Designing a nanobody against sulfurtransferase TusD

The target, TusD: MRFALMVTGPAYGTQQASSALQFAQAVLAEGHELSSVFFYREGVYNANQFTSPASDEYDLVRGWQALNETQGVELHICVAAALRRGVADETEAKRLGLSGANLQHGFTLSGLGALAQAALTCDRMVQF

The starting nanobody, numbered sequentially along its chain: EVQLVESGGGLVQAGGSLRLSCVASGILYKKSLLAWYRQPPGNERDWVATIISGKTRYADSVKGRFTVSRDNAKNTLYLQMNSLEPEDTATYYCWDGYRIIWGQGTLVTVSS

A model of the two together, with the target as the first chain:
């Protein structure tokens, strides 16, 4: 079964993102496919490389990065939602005259077309 | 609090073998994504190998030379490294994706 995830909750302050990451790992452990995760609204904070959690908190940003690195899961960040919340890649940082980029390695800024395509091509879409 | 401790690093000649171990102080969740990473001197940490539910994946640079495995009864993750090359010189880290924790690392030095 092919899954796609939508994550609307931030890395911390709710359990939405941590639940999503656990679900993603369970999907892969059960032999299903996870092709993409789309981060929208406050979910874009999951891609902020400057995130430094407490020692007793999960490092969700690096947890997501590891899924991309080890399993090839695409991590799509809504570009409009990201820029509105101060998350930018090198291209957008240069275009906007920002002092630097903070998109975590393994994530890609994408438009809502990527979400629509994931929804049309997966067997299940699960929102967190 | 679960901790991961790597061991088995050391100095080895090119073409040699080493077996790394990563022992957890508590139960590793049997469905966890477990991985080995390495950090060459002066470089970023690179992914090496992953095991999840008996399925293994490897970075292209180590395919056919390295084998990842786990022993659930011992809460231990292994990395068998064969045909070692100087480019394999790095600190090797164990990683548990469920808890999102790192081990302290074990240094592997491959001399020519």
């Amino acid at each position: 079964m092919r899954f796609a995830l939508m994550v609307t909750g931030p890395a911390y302050g709710t359990q939405q993102a941590s639940s999503a990451l656990q679900f993603a790992q369970a999907v892969l452990a059960e032999g299903h496919e996870l092709s993409s995760v789309f981060f929208y609204r406050e979910g874009v904070y999951n891609a902020n490389q400057f995130t430094s959690p407490a020692s007793d908190e999960y490092d969700l940003v690096r947890g997501w990065q590891a899924l991309n690195e080890t399993q090839g899961v695409e991590l799509h960040i809504c570009v409009a939602a990201a820029l509105r919340r101060g998350v930018a890649d090198e291209t957008e940082a240069k275009r906007l005259g920002l002092s630097g980029a903070n998109l975590q390695h393994g994530f890609t800024l994408s438009g809502l077309g990527a979400l629509a395509q994931a929804a049309l091509t997966c067997d299940r879409m699960v929102q967190f | 609090e679960v901790q991961l401790v790597e061991s088995g690093g050391g100095l080895v000649q090119a073409g040699g073998s080493l077996r790394l171990s990563c022992v957890a102080s508590g139960i590793l969740y049997k469905k966890s994504l477990l991985a080995w990473y390495r950090q060459p001197p002066g470089n970023e940490r690179d992914w090496v190998a992953t095991i999840i539910s008996g399925k293994t994946r490897y970075a292209d640079s180590v395919k056919g030379r390295f084998t990842v495995s786990r022993d659930n009864a011992k809460n231990t993750l292994y990395l068998q490294m064969n045909s070692l090359e100087p480019e394999d010189t790095a600190t090797y880290y164990c990683w548990d994706g469920y808890r999102i924790i790192w081990g302290q690392g074990t240094l592997v030095t491959v001399s020519s």

Every structure and every conclusion about binding here comes from computational prediction rather than measurement.

Adding I100→T to the binder should make binding much tighter. In CDR3, the isoleucine packs against the target's loop residues Y58 and D59. Threonine gives up Y58 but stays against D59 and hydrogen bonds to its backbone. Both side chains are branched, so the likely benefit is a hydroxyl that can pair with an exposed backbone. This variant becomes the parent sequence.

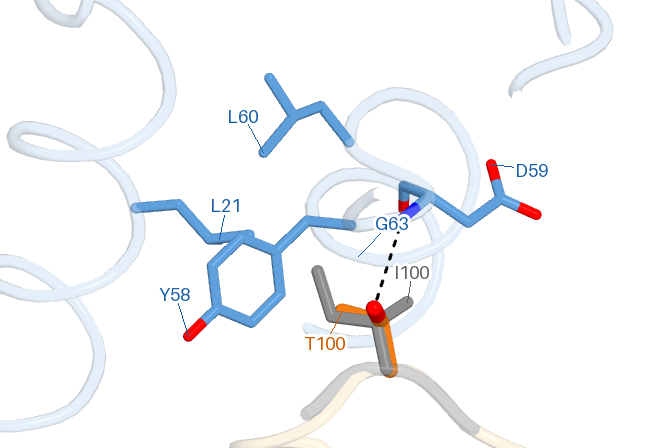
I100→T beside the target's Y58 and D59, with the old side chain gray, the new one orange and target residues blue. Throughout, dashed lines are the polar contacts of just the one model drawn; the text goes by what most predictions agree on, which may be fewer bonds.

Here's the takeaway for S53→R/Y98→R/T100→R: predicted binding deteriorates sharply. In the parent sequence, S53 in CDR2 hydrogen bonds to the backbone of the target's A29, Y98 in CDR3 uses its own backbone to bond to the target's Q25, and T100 holds D59. The variant has no reliable placement on TusD. Three long, charged side chains may be too much to accommodate, but none can be singled out.

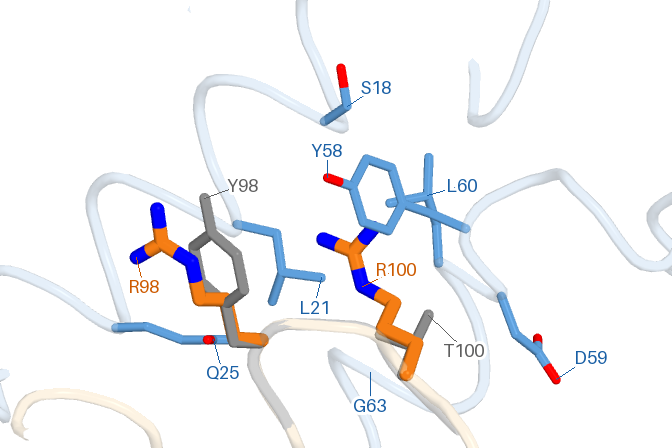
T100→R and Y98→R near the target's Q25, Y58 and D59, with the variant laid onto the earlier pose.

My guess, from the predictions, is that K31→Y/I52→V/R57→K greatly weakens binding. K31 in CDR1 forms a salt bridge with the target's E30. In CDR2, I52 rests on the target's L28 and A29, and R57 bonds to the backbone of its T70. The substitutions remove a charge, shorten a hydrophobic side chain and trade arginine's branched tip for a single amine. Any could contribute, and the new pose is too uncertain to tell.

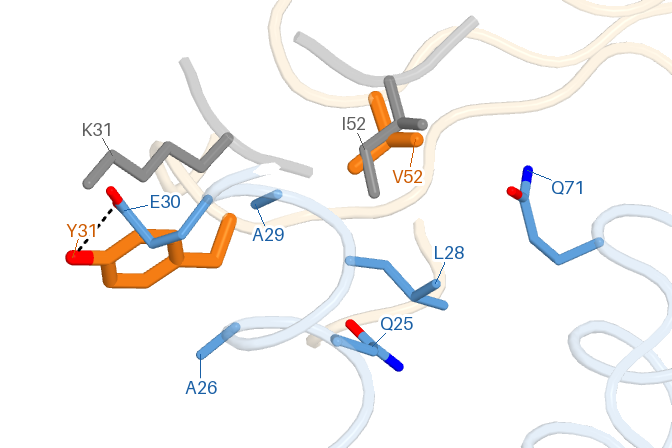
K31→Y and I52→V near the target's L28, A29 and E30.

The S53→N change is predicted to be about neutral for binding. Asparagine can donate a hydrogen bond as serine does, and it keeps both the bond to the target's A29 backbone and the packing on that residue. The binder's W102 also picks up a contact with the target's R62, to no clear benefit, so serine stays.

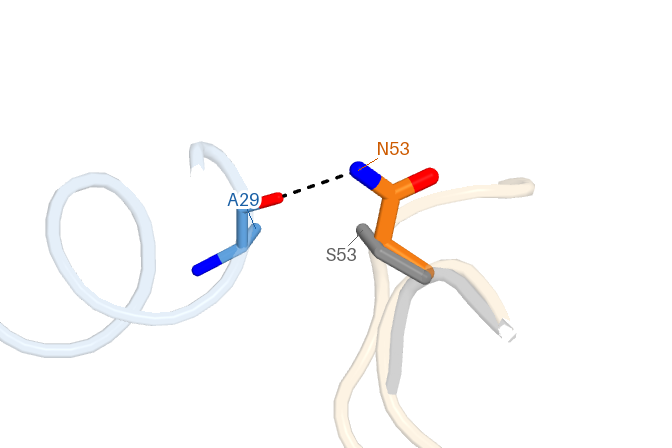
S53→N beside the target's A29.

In silico, R57→L/W95→A/R99→S should lower affinity for the target considerably. The binder's W95, in CDR3, normally lies across the target's R62, G63 and A66, while R99 only grazes Y58. Alanine removes the large ring, and leucine cannot make R57's side-chain bond to the target's T70. Those look like the costlier losses, though the substitutions come together and yield no dependable pose.

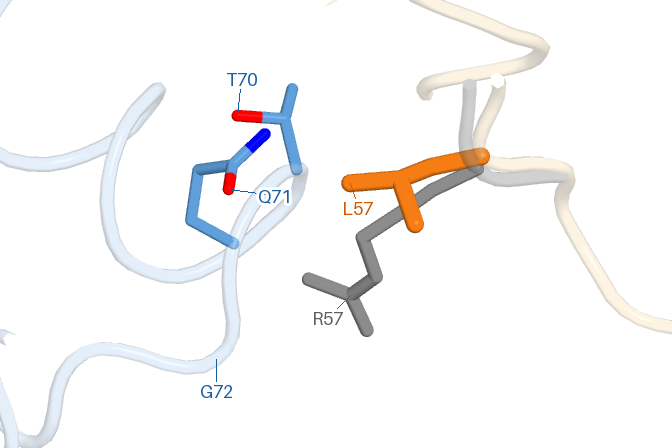
R57→L near the target's T70, Q71 and G72, with the variant laid onto the earlier pose.

Adding I52→M/Y98→F/T100→R to the binder should make binding much weaker. Methionine replaces the branched side chain resting on the target's L28 and A29, phenylalanine drops a hydroxyl, and arginine replaces the compact threonine at the target's D59. The complex cannot be modelled with confidence. T100→R is shared with an earlier setback, which makes it a suspect without proving anything.

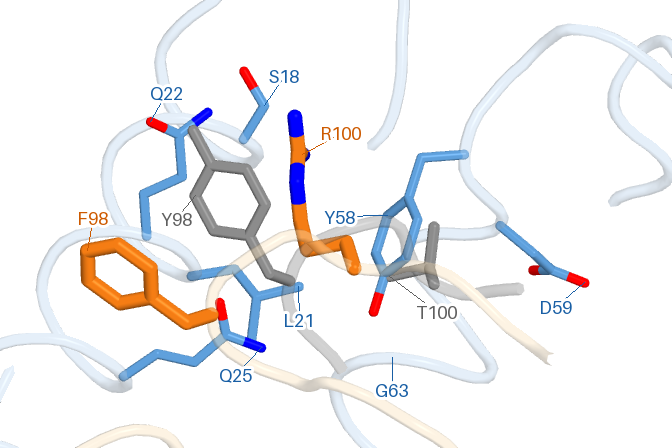
T100→R and Y98→F near the target's Q25, Y58 and D59.

Here's the takeaway for L33→A/T50→V/T100→V: computed binding falls off steeply. L33 in CDR1 sits against the target's Q71, and T50 in CDR2 against its T70. Alanine shrinks the first, and the two valines keep threonine's shape while removing its hydroxyl. Losing the binder's bond to the D59 backbone is a plausible cause, but no trustworthy pose emerges and the effects cannot be separated.

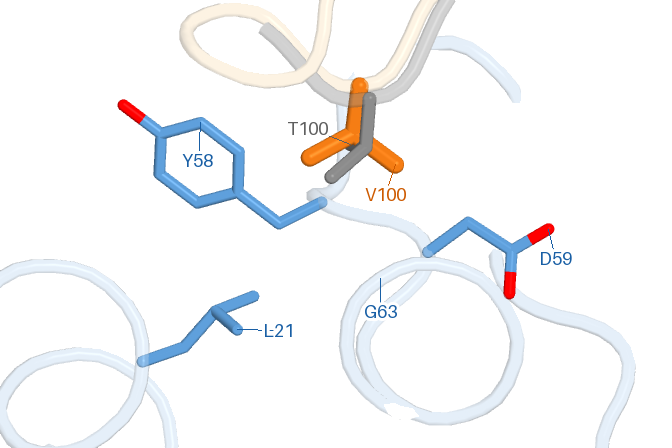
T100→V near the target's Y58 and D59, with the variant laid onto the earlier pose.

My guess from the modelling is that T56→I/R57→K/Y98→L weakens binding a great deal. Position 56 in CDR2 has no lasting contact either way. Lysine at 57 only brushes the target's T70 and Q71, losing arginine's hydrogen bond, and L98 skims Q25 and Y58 without the backbone bond that Y98 makes. The binder seems to loosen at two separate places, with no single substitution clearly responsible.

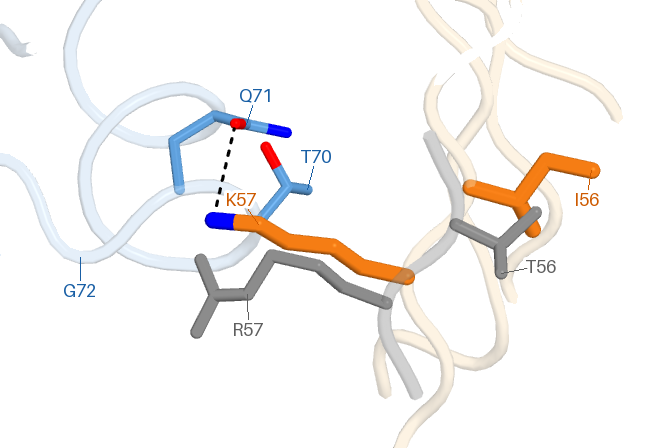
R57→K and T56→I near the target's T70, Q71 and G72.

The S53→D change is expected to hurt binding. Aspartate still touches the target's A29 but loses the bond to its backbone, and the binder's L33 shifts from Q71 to T70. A29 lies at the end of a helix, where exposed carbonyl oxygens and the acidic E30 next door would make a negative charge unwelcome. That may be why neutral asparagine, of nearly the same shape, is tolerated.

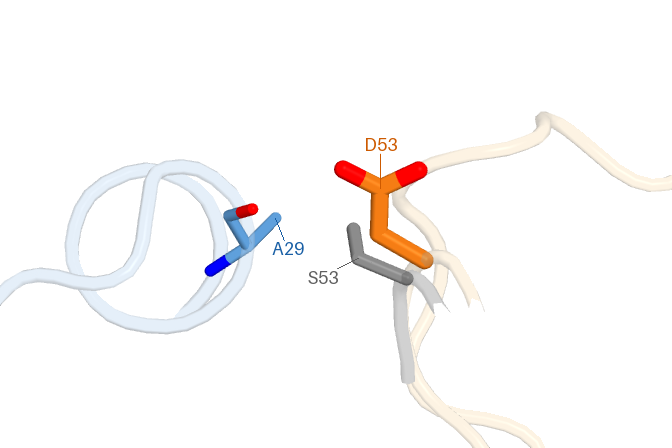
S53→D beside the target's A29.

In silico, K55→R should raise affinity for the target. The lysine in CDR2 makes no consistent contact, whereas arginine hydrogen bonds to the backbone of the target's L28 and A29. The charge is unchanged, so the gain probably comes from arginine's reach and its several donors, which suit the carbonyls at a helix end. R55 joins T100 in the parent sequence.

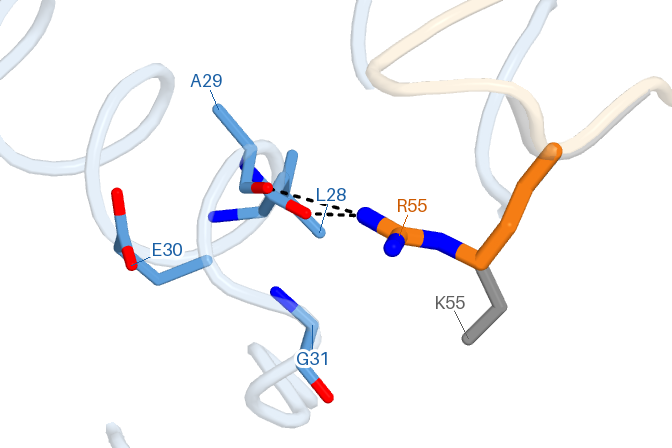
K55→R near the target's L28, A29, E30 and G31.

Adding Y98→Q to the binder should make binding no different. In the current parent sequence, Y98 only brushes the target's Q25 and Y58, and glutamine does the same. The aromatic ring appears to contribute little here, and the substitution is not kept.

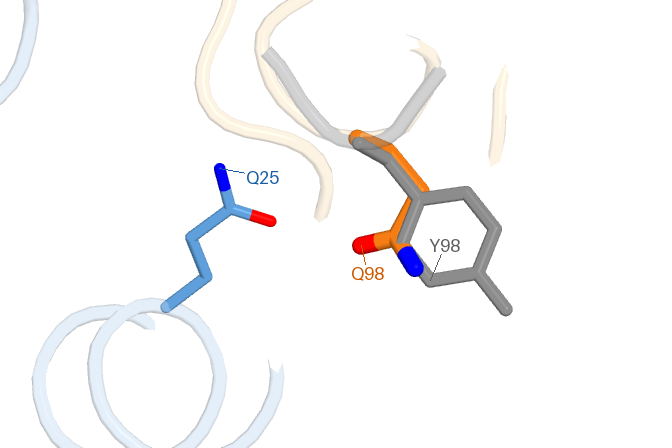
Y98→Q beside the target's Q25.

Here's the takeaway for G54→S: modelled binding deteriorates. Neither residue at this CDR2 position keeps contact with TusD, and the binder's L33 even gains a backbone bond to the target's Q25, so the contacts do not explain the result. Glycine may allow a loop shape that serine finds harder to adopt.

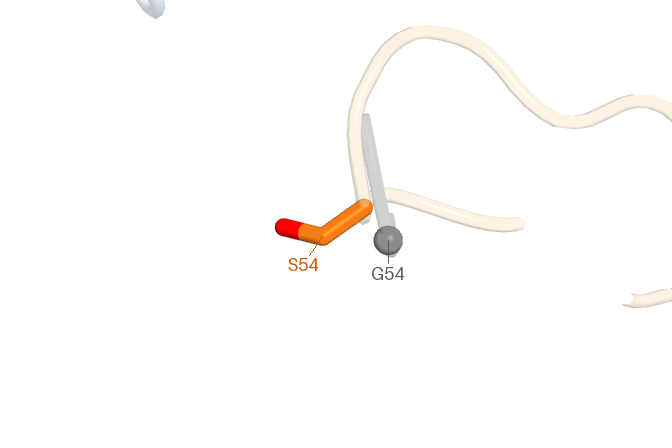
G54→S, with no target residue close enough to be drawn.

My guess, going by the computed structures, is that R55→N weakens binding. The shorter asparagine loses the bonds to the target's L28 and A29 backbone. Elsewhere, the binder's L33 and Y98 gain backbone bonds to Q25, and Y98 settles against Q22, but these evidently do not compensate. With lysine also faring worse, position 55 seems to call for arginine's combination of length and donors.

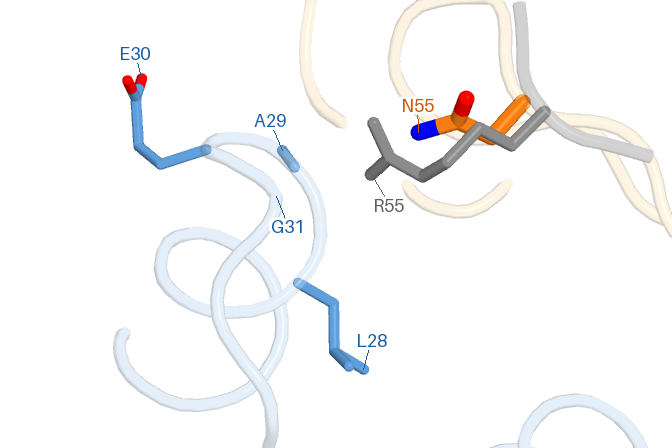
R55→N near the target's L28, A29, E30 and G31.

The Y29→S/S53→G/Y98→Q change is predicted to help binding. The binder's position 29, in CDR1, has no regular contact before or after. G53 gives up serine's bond and only grazes the target's A29, while Q98 now packs against the target's Q22 and Q25 and bonds to Q25 through its backbone. The binder's L33 also packs on and bonds to Q25, and K31 meets A26. In exchange, the K31 salt bridge to E30, the bond from framework Y37 to the target's E69, and R55's bond to A29 disappear.

The binder appears to reseat around Q25. Y98→Q alone was neutral, so the gain presumably needs at least one of the other substitutions. All three enter the parent sequence.

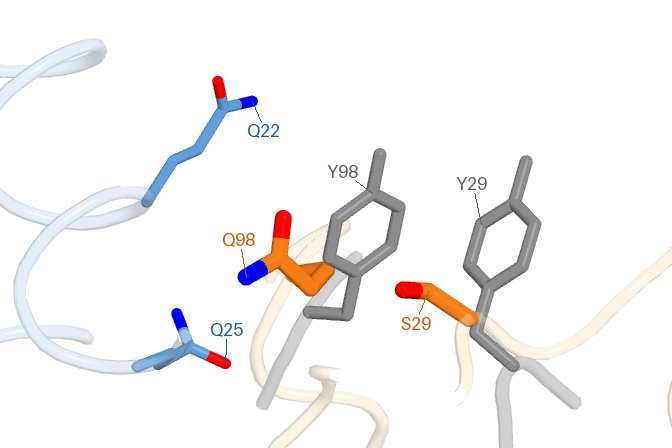
Y98→Q and Y29→S, with the target's Q22 and Q25.

In silico, G97→Q should lower affinity for the target sharply. This CDR3 glycine bonds to the target's Q25 through its backbone. Glutamine instead packs against Q25 and L67 and bonds to the backbone of G63. The binder's K31 and Y37 regain their links to E30 and E69, but L33 loses its hold on Q25 and K31 leaves A26. A side chain here probably acts as a wedge, making contacts of its own while disrupting the close fit around it.

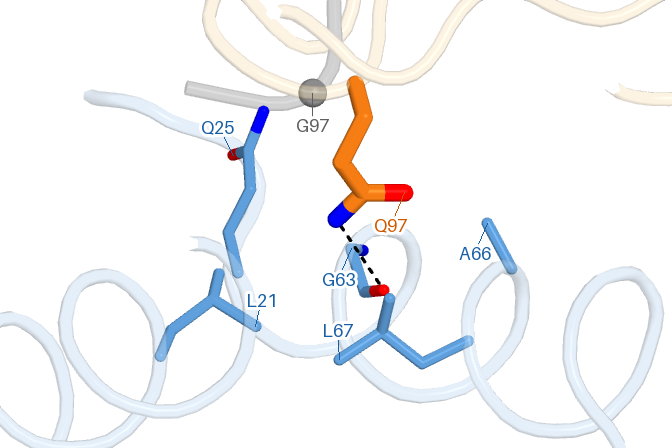
G97→Q among the target's Q25, G63, A66 and L67.

Adding K31→R to the binder should leave binding about where it is. Arginine keeps lysine's contact with the target's A26, adds A29 and restores the salt bridge to E30. Such a charge pair may be worth little if water competes for both partners. The parent sequence keeps lysine.

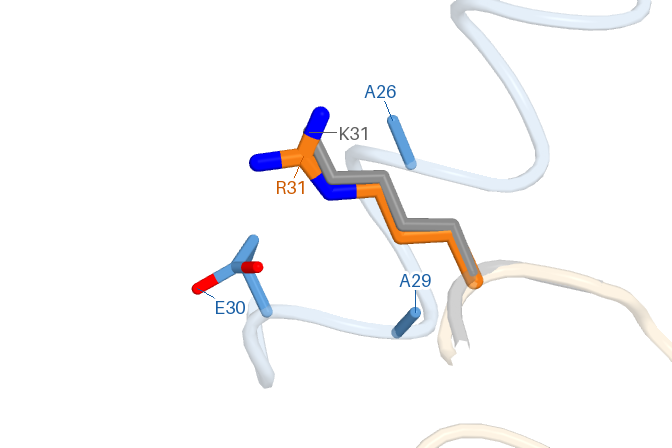
K31→R beside the target's A26, A29 and E30.

Here's the takeaway for Q98→L: predicted binding holds steady. Leucine packs against the target's Q22 and Q25 as glutamine does, and the bond to Q25 survives because it comes from the binder's backbone. New contacts from Y37 to the target's E69 and from W95 to its R62 bring no clear gain. Glutamine stays, though this position seems indifferent to polarity.

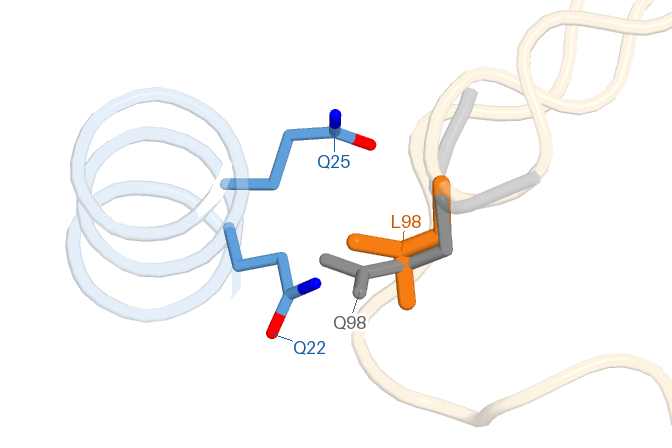
Q98→L beside the target's Q22 and Q25.

My guess from the predictions is that W95→R weakens binding. Tryptophan covers the target's G63 and A66, small helix residues that leave room for a broad ring. Arginine trades that packing for a bond to the R62 backbone. The binder's contacts with E30 and E69 return, but L33 stops packing on Q25 and Q71, and G97 loses its bond to Q25. The ring probably helps seat its neighbors, and it is retained.

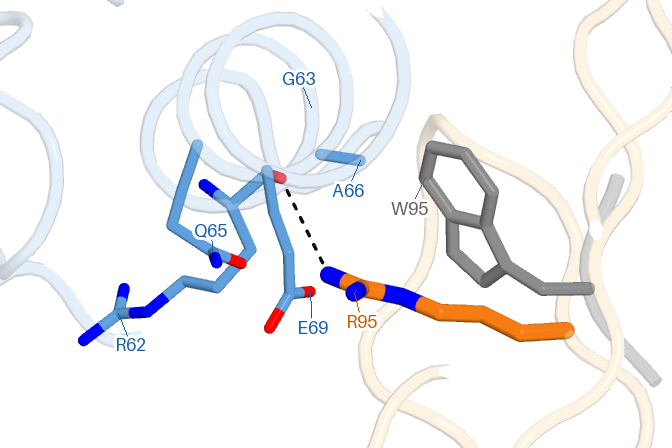
W95→R near the target's R62, G63, A66 and E69.

The best design overall carries Y29→S/S53→G/K55→R/Y98→Q/I100→T. It is predicted to bind far better than the starting nanobody, with a confidently modelled interface.

Its sequence: EVQLVESGGGLVQAGGSLRLSCVASGILSKKSLLAWYRQPPGNERDWVATIIGGRTRYADSVKGRFTVSRDNAKNTLYLQMNSLEPEDTATYYCWDGQRTIWGQGTLVTVSS

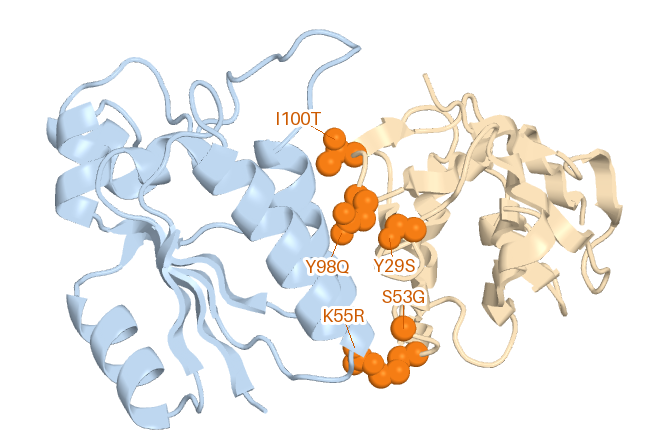
The final complex, with TusD pale blue, the binder pale orange and side chains that differ from the start as orange spheres.

Against TusD, the predictions favor a binder that sits closely around the target's Q25, reaching it through the backbones of L33, G97 and Q98. Position 97 does best as glycine, while 98 accepts glutamine or leucine. The clearest individual gains come from side chains that hydrogen bond to the target's backbone: a compact threonine at 100 for D59, and a long arginine at 55 for L28.

The predictions also favor tryptophan at 95 over the target's G63 and A66. Packing is completed by the binder's I52 on Q25, L28 and A29, W47 on E69 and T70, T50 on T70, L33 and R57 on Q71, and K31 on A26. Of these, I52, T50, L33 and R57 were changed only in combinations and W47 never, so their individual worth is uncertain.

The substitutions to avoid, on this computed evidence, are aspartate at 53, serine at 54, lysine or asparagine at 55, arginine at 95 and a bulky side chain such as glutamine at 97. Links to the target's E30 and E69 appear dispensable, and regaining them does not make up for a looser fit at Q25.